The target is a type II toxin-antitoxin system mRNA interferase toxin of the RelE/StbE family, from Lactobacillaceae.

Target sequence: MYNIKTTKLFDKRFANLGKYFLLSNDEIKEATEAIKYSIVELQQNGVLPDEYDDHVLEDEPWTGFNEYHVLDDLLVIYYRVDKKKNLRFTTITTHRELRKGNLD

Starting minibinder sequence: NLSPEDQAEQRFLDKFGKKQLALQEGVFSAVEDGEDVEEIFPDNPSIQAKAKAYRKILAEAEAQ

In silico complex, binder last:
Amino acid sequence: MYNIKTTKLFDKRFANLGKYFLLSNDEIKEATEAIKYSIVELQQNGVLPDEYDDHVLEDEPWTGFNEYHVLDDLLVIYYRVDKKKNLRFTTITTHRELRKGNLD
Amino acid sequence: NLSPEDQAEQRFLDKFGKKQLALQEGVFSAVEDGEDVEEIFPDNPSIQAKAKAYRKILAEAEAQ
């Protein structure tokens, strides 16, 4: 079973989804539940249902990180370290923010 | 009362800015936990460079 590790930014965004993202109250509830479920699924089974579209990113600066969808344009970025049994959740973000970060 | 890790993180951000904060915090977390960033991300020179720079800053903070 993997250890769950997060960043300060992940924790802040997860606790304050409505502050960081333009989401309805229903979308906040849906995303919260999806993020909680996805962390447990990755910890226990190492895979997510196909609906999350979990995949490895290929563009700098995120090459090698995993990305999955919890809403149409709300994403979780993470990676797994098998040697240390860590799942490290890096951020919650959007496609627009990811592209913007790639441009510096 | 900042820990060496907190001091090193702030020094890194002061030096390099906060343009990629999510990526930078991932590097801080990984290096502080002793993860081999270069092994984990062999095809990501950007994160490797950040990890190398952060290790140096962290070592300096720990020496104080």

All structures and outcomes here are computed predictions, untested by experiment.

## Round 1

Binder E25 rests against target L9, while binder E35 hydrogen-bonds to target Y79 and N86 and forms a salt bridge with R88. What does E25S/E35K do?

Prediction: The variant is predicted to bind far worse than the start, which remains the running best. No reliable pose emerges. Lysine may be repelled by target K84 and R88, though either replacement could be responsible.

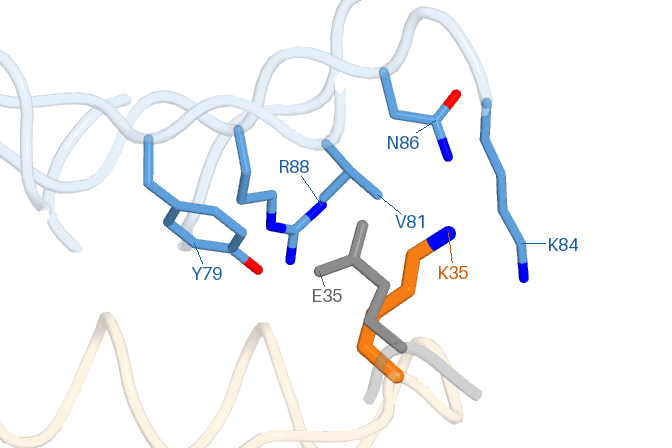
E35K is shown near target Y79, N86 and R88, with the old side chain gray, the new one orange and target residues blue. Each close-up shows one of several predicted models, with close polar atoms joined by dashes; some don't hold up in repeat predictions, and the text doesn't count them.

## Round 2

What about D33I/N44R, where binder D33 pairs with target K5 and R88, and binder N44 hydrogen-bonds to the target backbone at P61 and T63?

Prediction: Far worse binding is expected, and the binder's placement becomes uncertain. Isoleucine cannot form salt bridges, and arginine is probably too long to reproduce asparagine's hydrogen bonds.

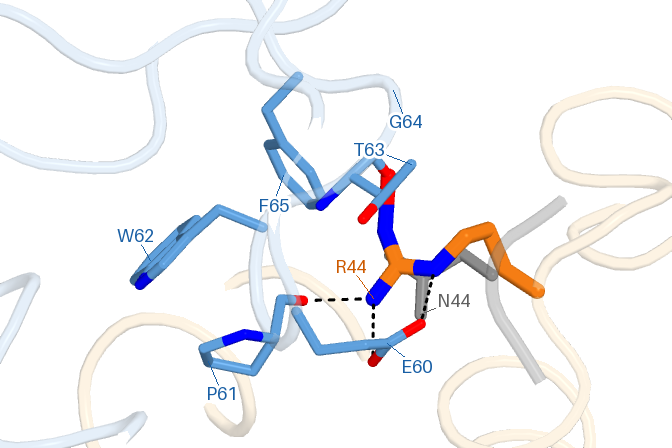
N44R appears beside the target stretch from E60 to F65.

## Round 3

Binder D6 forms a salt bridge with target K8, and binder F41, in a loop, lies against target G64, F65 and Y79. How does D6Q/F41Y fare?

Prediction: It is predicted to bind far worse. Q6 has no lasting partner, Y41 loses target F65, and binder S29 leaves target R88. Tyrosine's added hydroxyl may fit poorly in this aromatic patch.

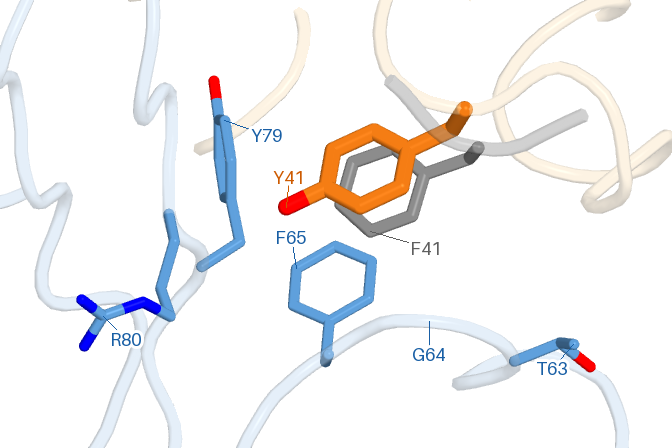
F41Y is drawn with target G64, F65 and Y79.

## Round 4

What follows from I40H/F41E, which changes the binder loop where I40 meets target Y79 and V81, and F41 meets target G64, F65 and Y79?

Prediction: Modelled binding is much worse, with no dependable pose. Polar and charged side chains are probably poor cover for this hydrophobic surface.

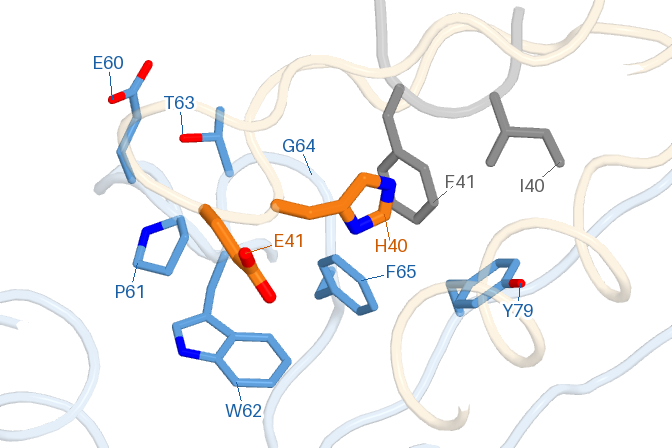
I40H/F41E is laid onto the earlier pose, near target G64, F65 and Y79.

## Round 5

Binder A30, in helix 2, grazes target Y79 and R88, while binder I40 sits on target Y79 and V81. Where does A30G/I40T lead?

Prediction: This pair is predicted to bind far worse and cannot be placed with confidence. Glycine may loosen the helix, and threonine offers less hydrophobic surface than isoleucine.

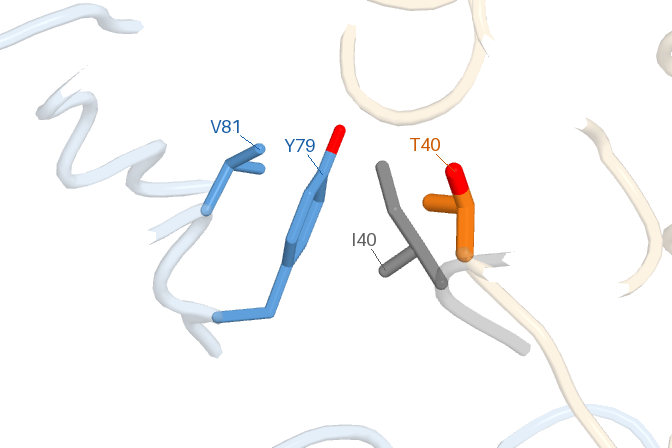
I40T is overlaid on the earlier pose beside target Y79 and V81.

## Round 6

How does L21V/F41D compare, given that binder L21 brushes target L9 and binder F41 covers target G64, F65 and Y79?

Prediction: Computed binding is far worse, with no trustworthy pose to inspect. Putting a charge in place of the phenyl ring is a plausible cause, although valine is also less suited to a helix than leucine.

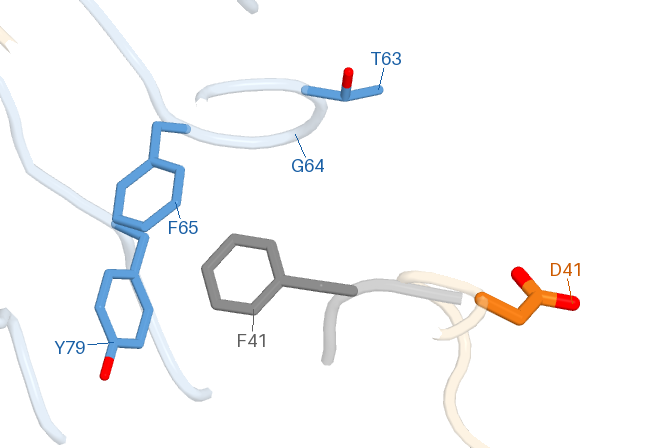
F41D is superimposed on the earlier pose with target G64, F65 and Y79.

## Round 7

Binder S29 touches target R88, and binder N44 bonds to the backbone of target P61 and T63. What comes of S29E/N44D?

Prediction: The design is predicted to bind much worse. E29 gains a salt bridge with target R88 and contacts with T7 and K8, but binder D6 and D33 lose their bridges to target K8 and K5, respectively. D44 loses the bond to target P61 and sits near E60, which probably repels it.

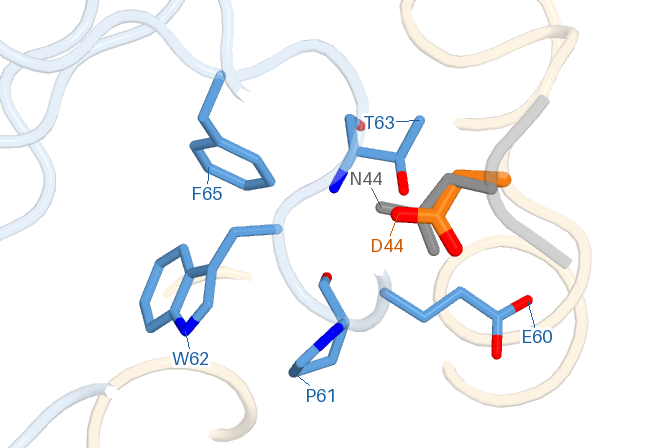
N44D is shown with target E60, P61 and T63.

## Round 8

What happens with E9D/P45L, when binder E9 forms a salt bridge with target K8 and binder P45 just reaches target E60?

Prediction: Worse binding is predicted, so the start is still the running best. D9 loses the bridge, perhaps because it is shorter. L45 adds no contact, and helix 3 may miss proline's rigidity.

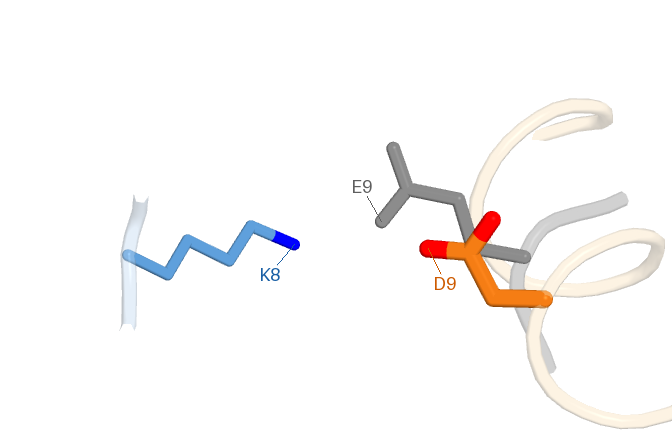
E9D appears with target K8.

## Round 9

Binder Q20 hydrogen-bonds to the backbone of target G101, and binder E35 makes polar contacts with target Y79, N86 and R88. What does Q20N/E35F bring?

Prediction: It is predicted to bind better and becomes the running best. N20 keeps the backbone bond, while F35 lies against target V81, K84, N86 and R88. The binder backbone at G26 and A30 now bonds to target Y79, and binder E39 reaches target K83, though some packing on W62 and L9 is lost. The ring's broad contact may outweigh the lost salt bridge, but neither replacement is tested alone.

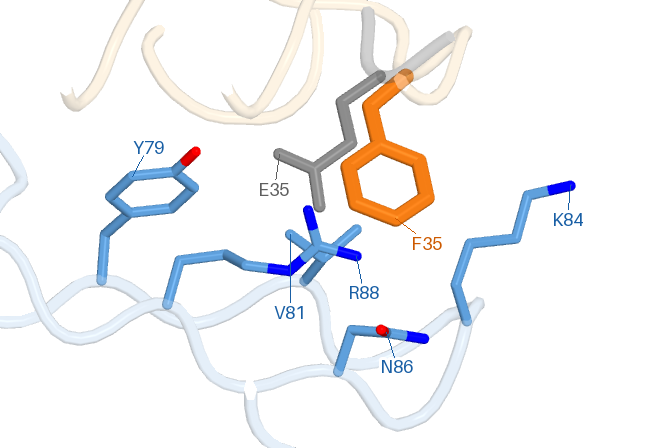
E35F is drawn among target V81, K84, N86 and R88.

## Round 10

Binder G26 bonds through its backbone to target Y79, while binder S46 has no consistent partner. How does G26A/S46T turn out?

Prediction: Better binding is expected, and both replacements join the running best. A26 nestles against target F65, and T46 hydrogen-bonds to target E60 and touches P61. Binder P45 also settles on target E60, while binder A30 loses its backbone bond. Each added methyl group may fill a small gap, and alanine may steady helix 2.

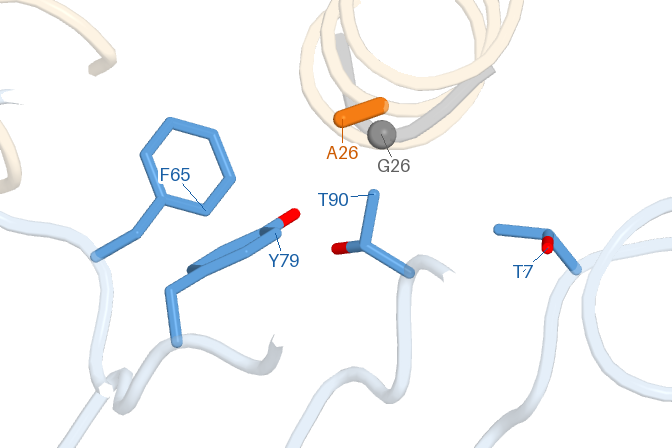
G26A is shown near target F65 and Y79.

## Round 11

What is the effect of K19G/E25Y, where binder K19 lacks a stable contact and binder E25 now bonds to the backbone of target L9?

Prediction: The variant is predicted to bind about as well as the running best and is not kept. G19 skims target D104, and Y25 leans on target T7 and L9. New packing may roughly offset the lost hydrogen bond.

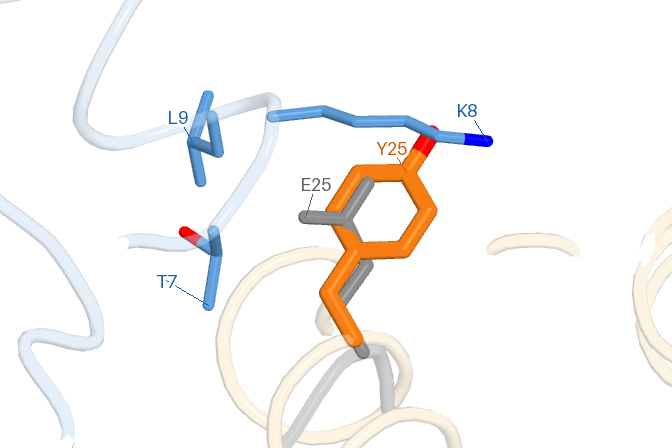
E25Y appears beside target T7, K8 and L9.

## Round 12

Binder F35 spans target V81, K84, N86 and R88, and binder N44 holds the target backbone at P61 and T63. What does F35D/N44Y change?

Prediction: Predicted binding is far worse. D35 keeps target V81 and pairs with K84 but gives up N86 and R88. Y44 loses the bond to target T63, and its bulk may explain why binder L23, P45 and T46 lose packing on that target loop.

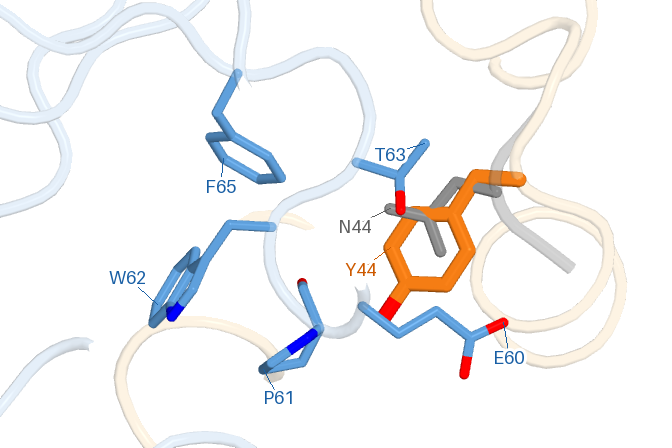
N44Y is drawn with target E60, P61 and T63.

## Round 13

And N44V/P45R, which replaces binder N44, bonded to target P61 and T63, along with binder P45, resting on target E60?

Prediction: It is predicted to bind much worse. Neither new residue keeps hold of the target, binder T46 loses target E60 and P61, and binder F41 loses target G64. Valine's side chain cannot hydrogen-bond, which may help release this region.

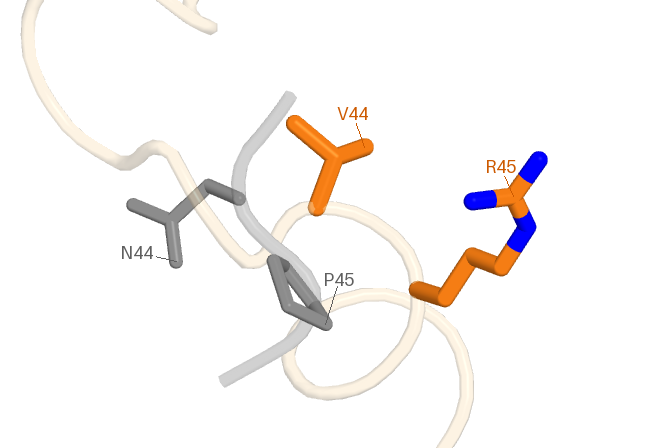
N44V/P45R is shown with the old binder laid onto the new pose and no target residue near enough to draw.

## Round 14

Binder A22 touches target T91, and binder F41 contacts target G64, F65 and Y79. How does A22M/F41Y do?

Prediction: Far worse binding is computed, even though M22 reaches widely across target L9, W62, T91, T93, E97 and L98. Y41 loses target G64, and binder F35, I40 and N44 each lose some packing, suggesting that the hydroxyl displaces the binder loop.

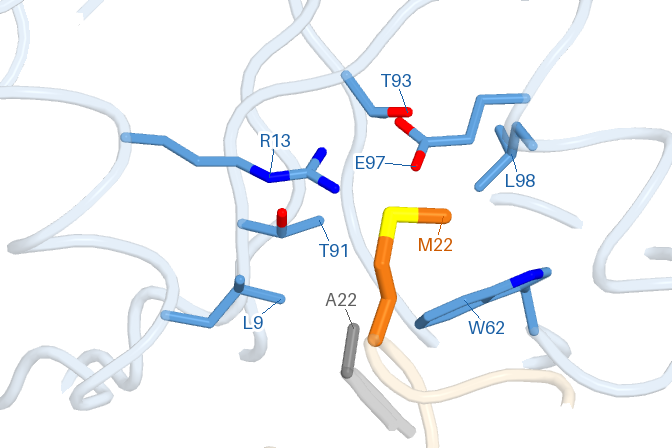
A22M is shown among target L9, W62, T91, T93, E97 and L98.

## Round 15

What results from E25R/F41Y, with binder E25 bonded to the backbone of target L9 and binder F41 seated on target G64, F65 and Y79?

Prediction: This design is also predicted to bind far worse. R25 touches target T7 and K8, bringing like charges together. The binder loop loses the same contacts as in round 14, which points toward the shared F41Y without isolating it.

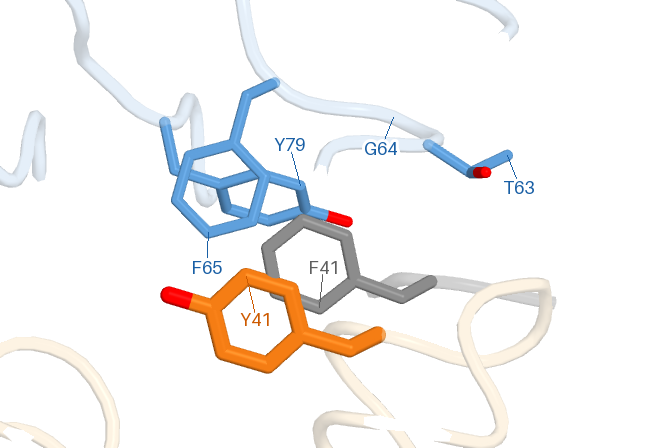
F41Y appears near target G64, F65 and Y79.

## Round 16

Binder E25 bonds to the backbone of target L9, and binder I47, in helix 3, presses on target F65. Where does E25Y/I47V land?

Prediction: It is predicted to bind better and takes over as the running best. Y25 only brushes target L9, and V47 lightly meets target P61 and F65, so the contacts do not explain the gain. E25Y brings no net benefit alongside K19G, but neither current replacement is tested alone.

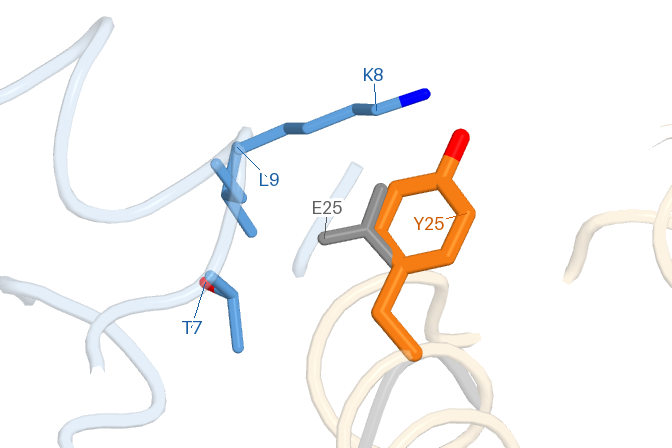
E25Y is drawn with target T7, K8 and L9.

## Round 17

What does D33N/I40M do, given binder D33's salt bridges with target K5 and R88, and binder I40's contact with target Y79 and V81?

Prediction: Binding is expected to be worse. M40 keeps the same partners, whereas neutral N33 only grazes target K5 and R88, making the lost charge pairing the likelier cause.

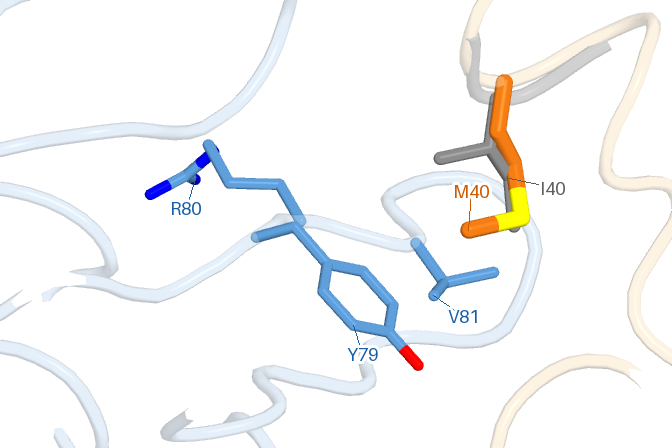
I40M is shown beside target Y79, R80 and V81.

## Round 18

Binder A30 lightly touches target Y79, and binder D33 pairs with target K5 and R88. How does A30L/D33L fare?

Prediction: The variant is predicted to bind far worse. L30 settles on target Y79, possibly crowding out binder I40, which loses that contact. L33 forms no salt bridges, a likely further cost, and binder L21 and A22 lose contacts with target D104 and L103.

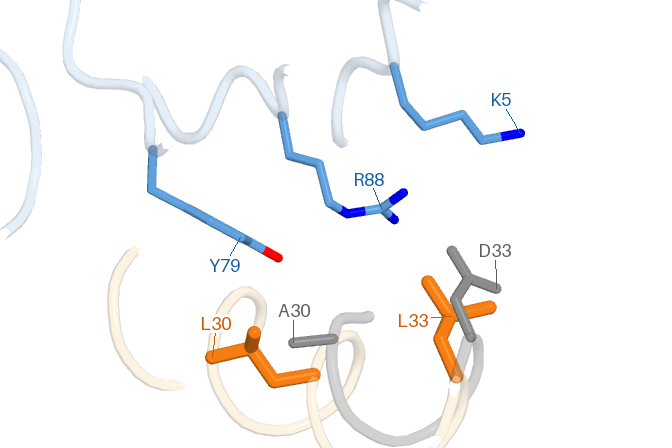
A30L/D33L appears with target K5, Y79 and R88.

## What the predictions favor

The overall best design carries Q20N/E25Y/G26A/E35F/S46T/I47V and is predicted to bind far better than the start, with a confidently modelled interface.

Final sequence: NLSPEDQAEQRFLDKFGKKNLALQYAVFSAVEDGFDVEEIFPDNPTVQAKAKAYRKILAEAEAQ

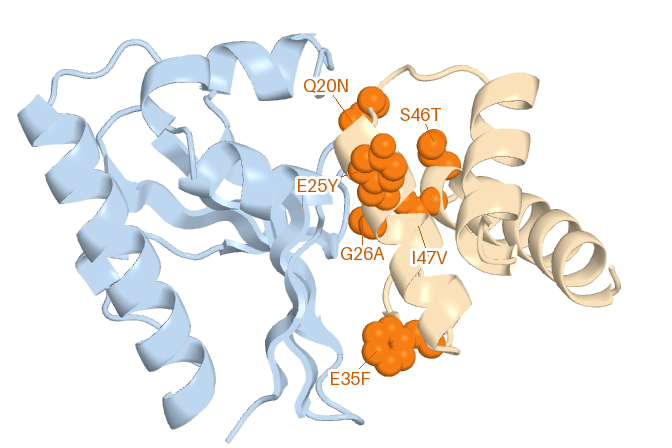
The final complex shows the target in pale blue and the binder in pale orange, with side chains that differ from the start as orange spheres.

Because replacements come in pairs, preferences at single positions are inferred. The predictions favor a hydrophobic binder loop: F35 over target V81 and its neighbors, I40 on target Y79 and V81, and F41 on target G64, F65 and Y79. Binder L23 and a small A26 add cover on target F65, while the backbone of binder L21 and A22 bonds to target L103.

Around this core, they favor closely matched polar groups: acidic D33 for target K5 and R88, acidic E39 for target K83, the compact amide of N44 for the target backbone at P61 and T63, and T46's hydroxyl for target E60.

They disfavor charge at binder position 35, polar residues at 40, acids or even tyrosine at 41, loss of the charge at 33, and bulky, charged or nonpolar substitutes at 44. Extra contacts elsewhere do not appear to compensate for disturbing these positions.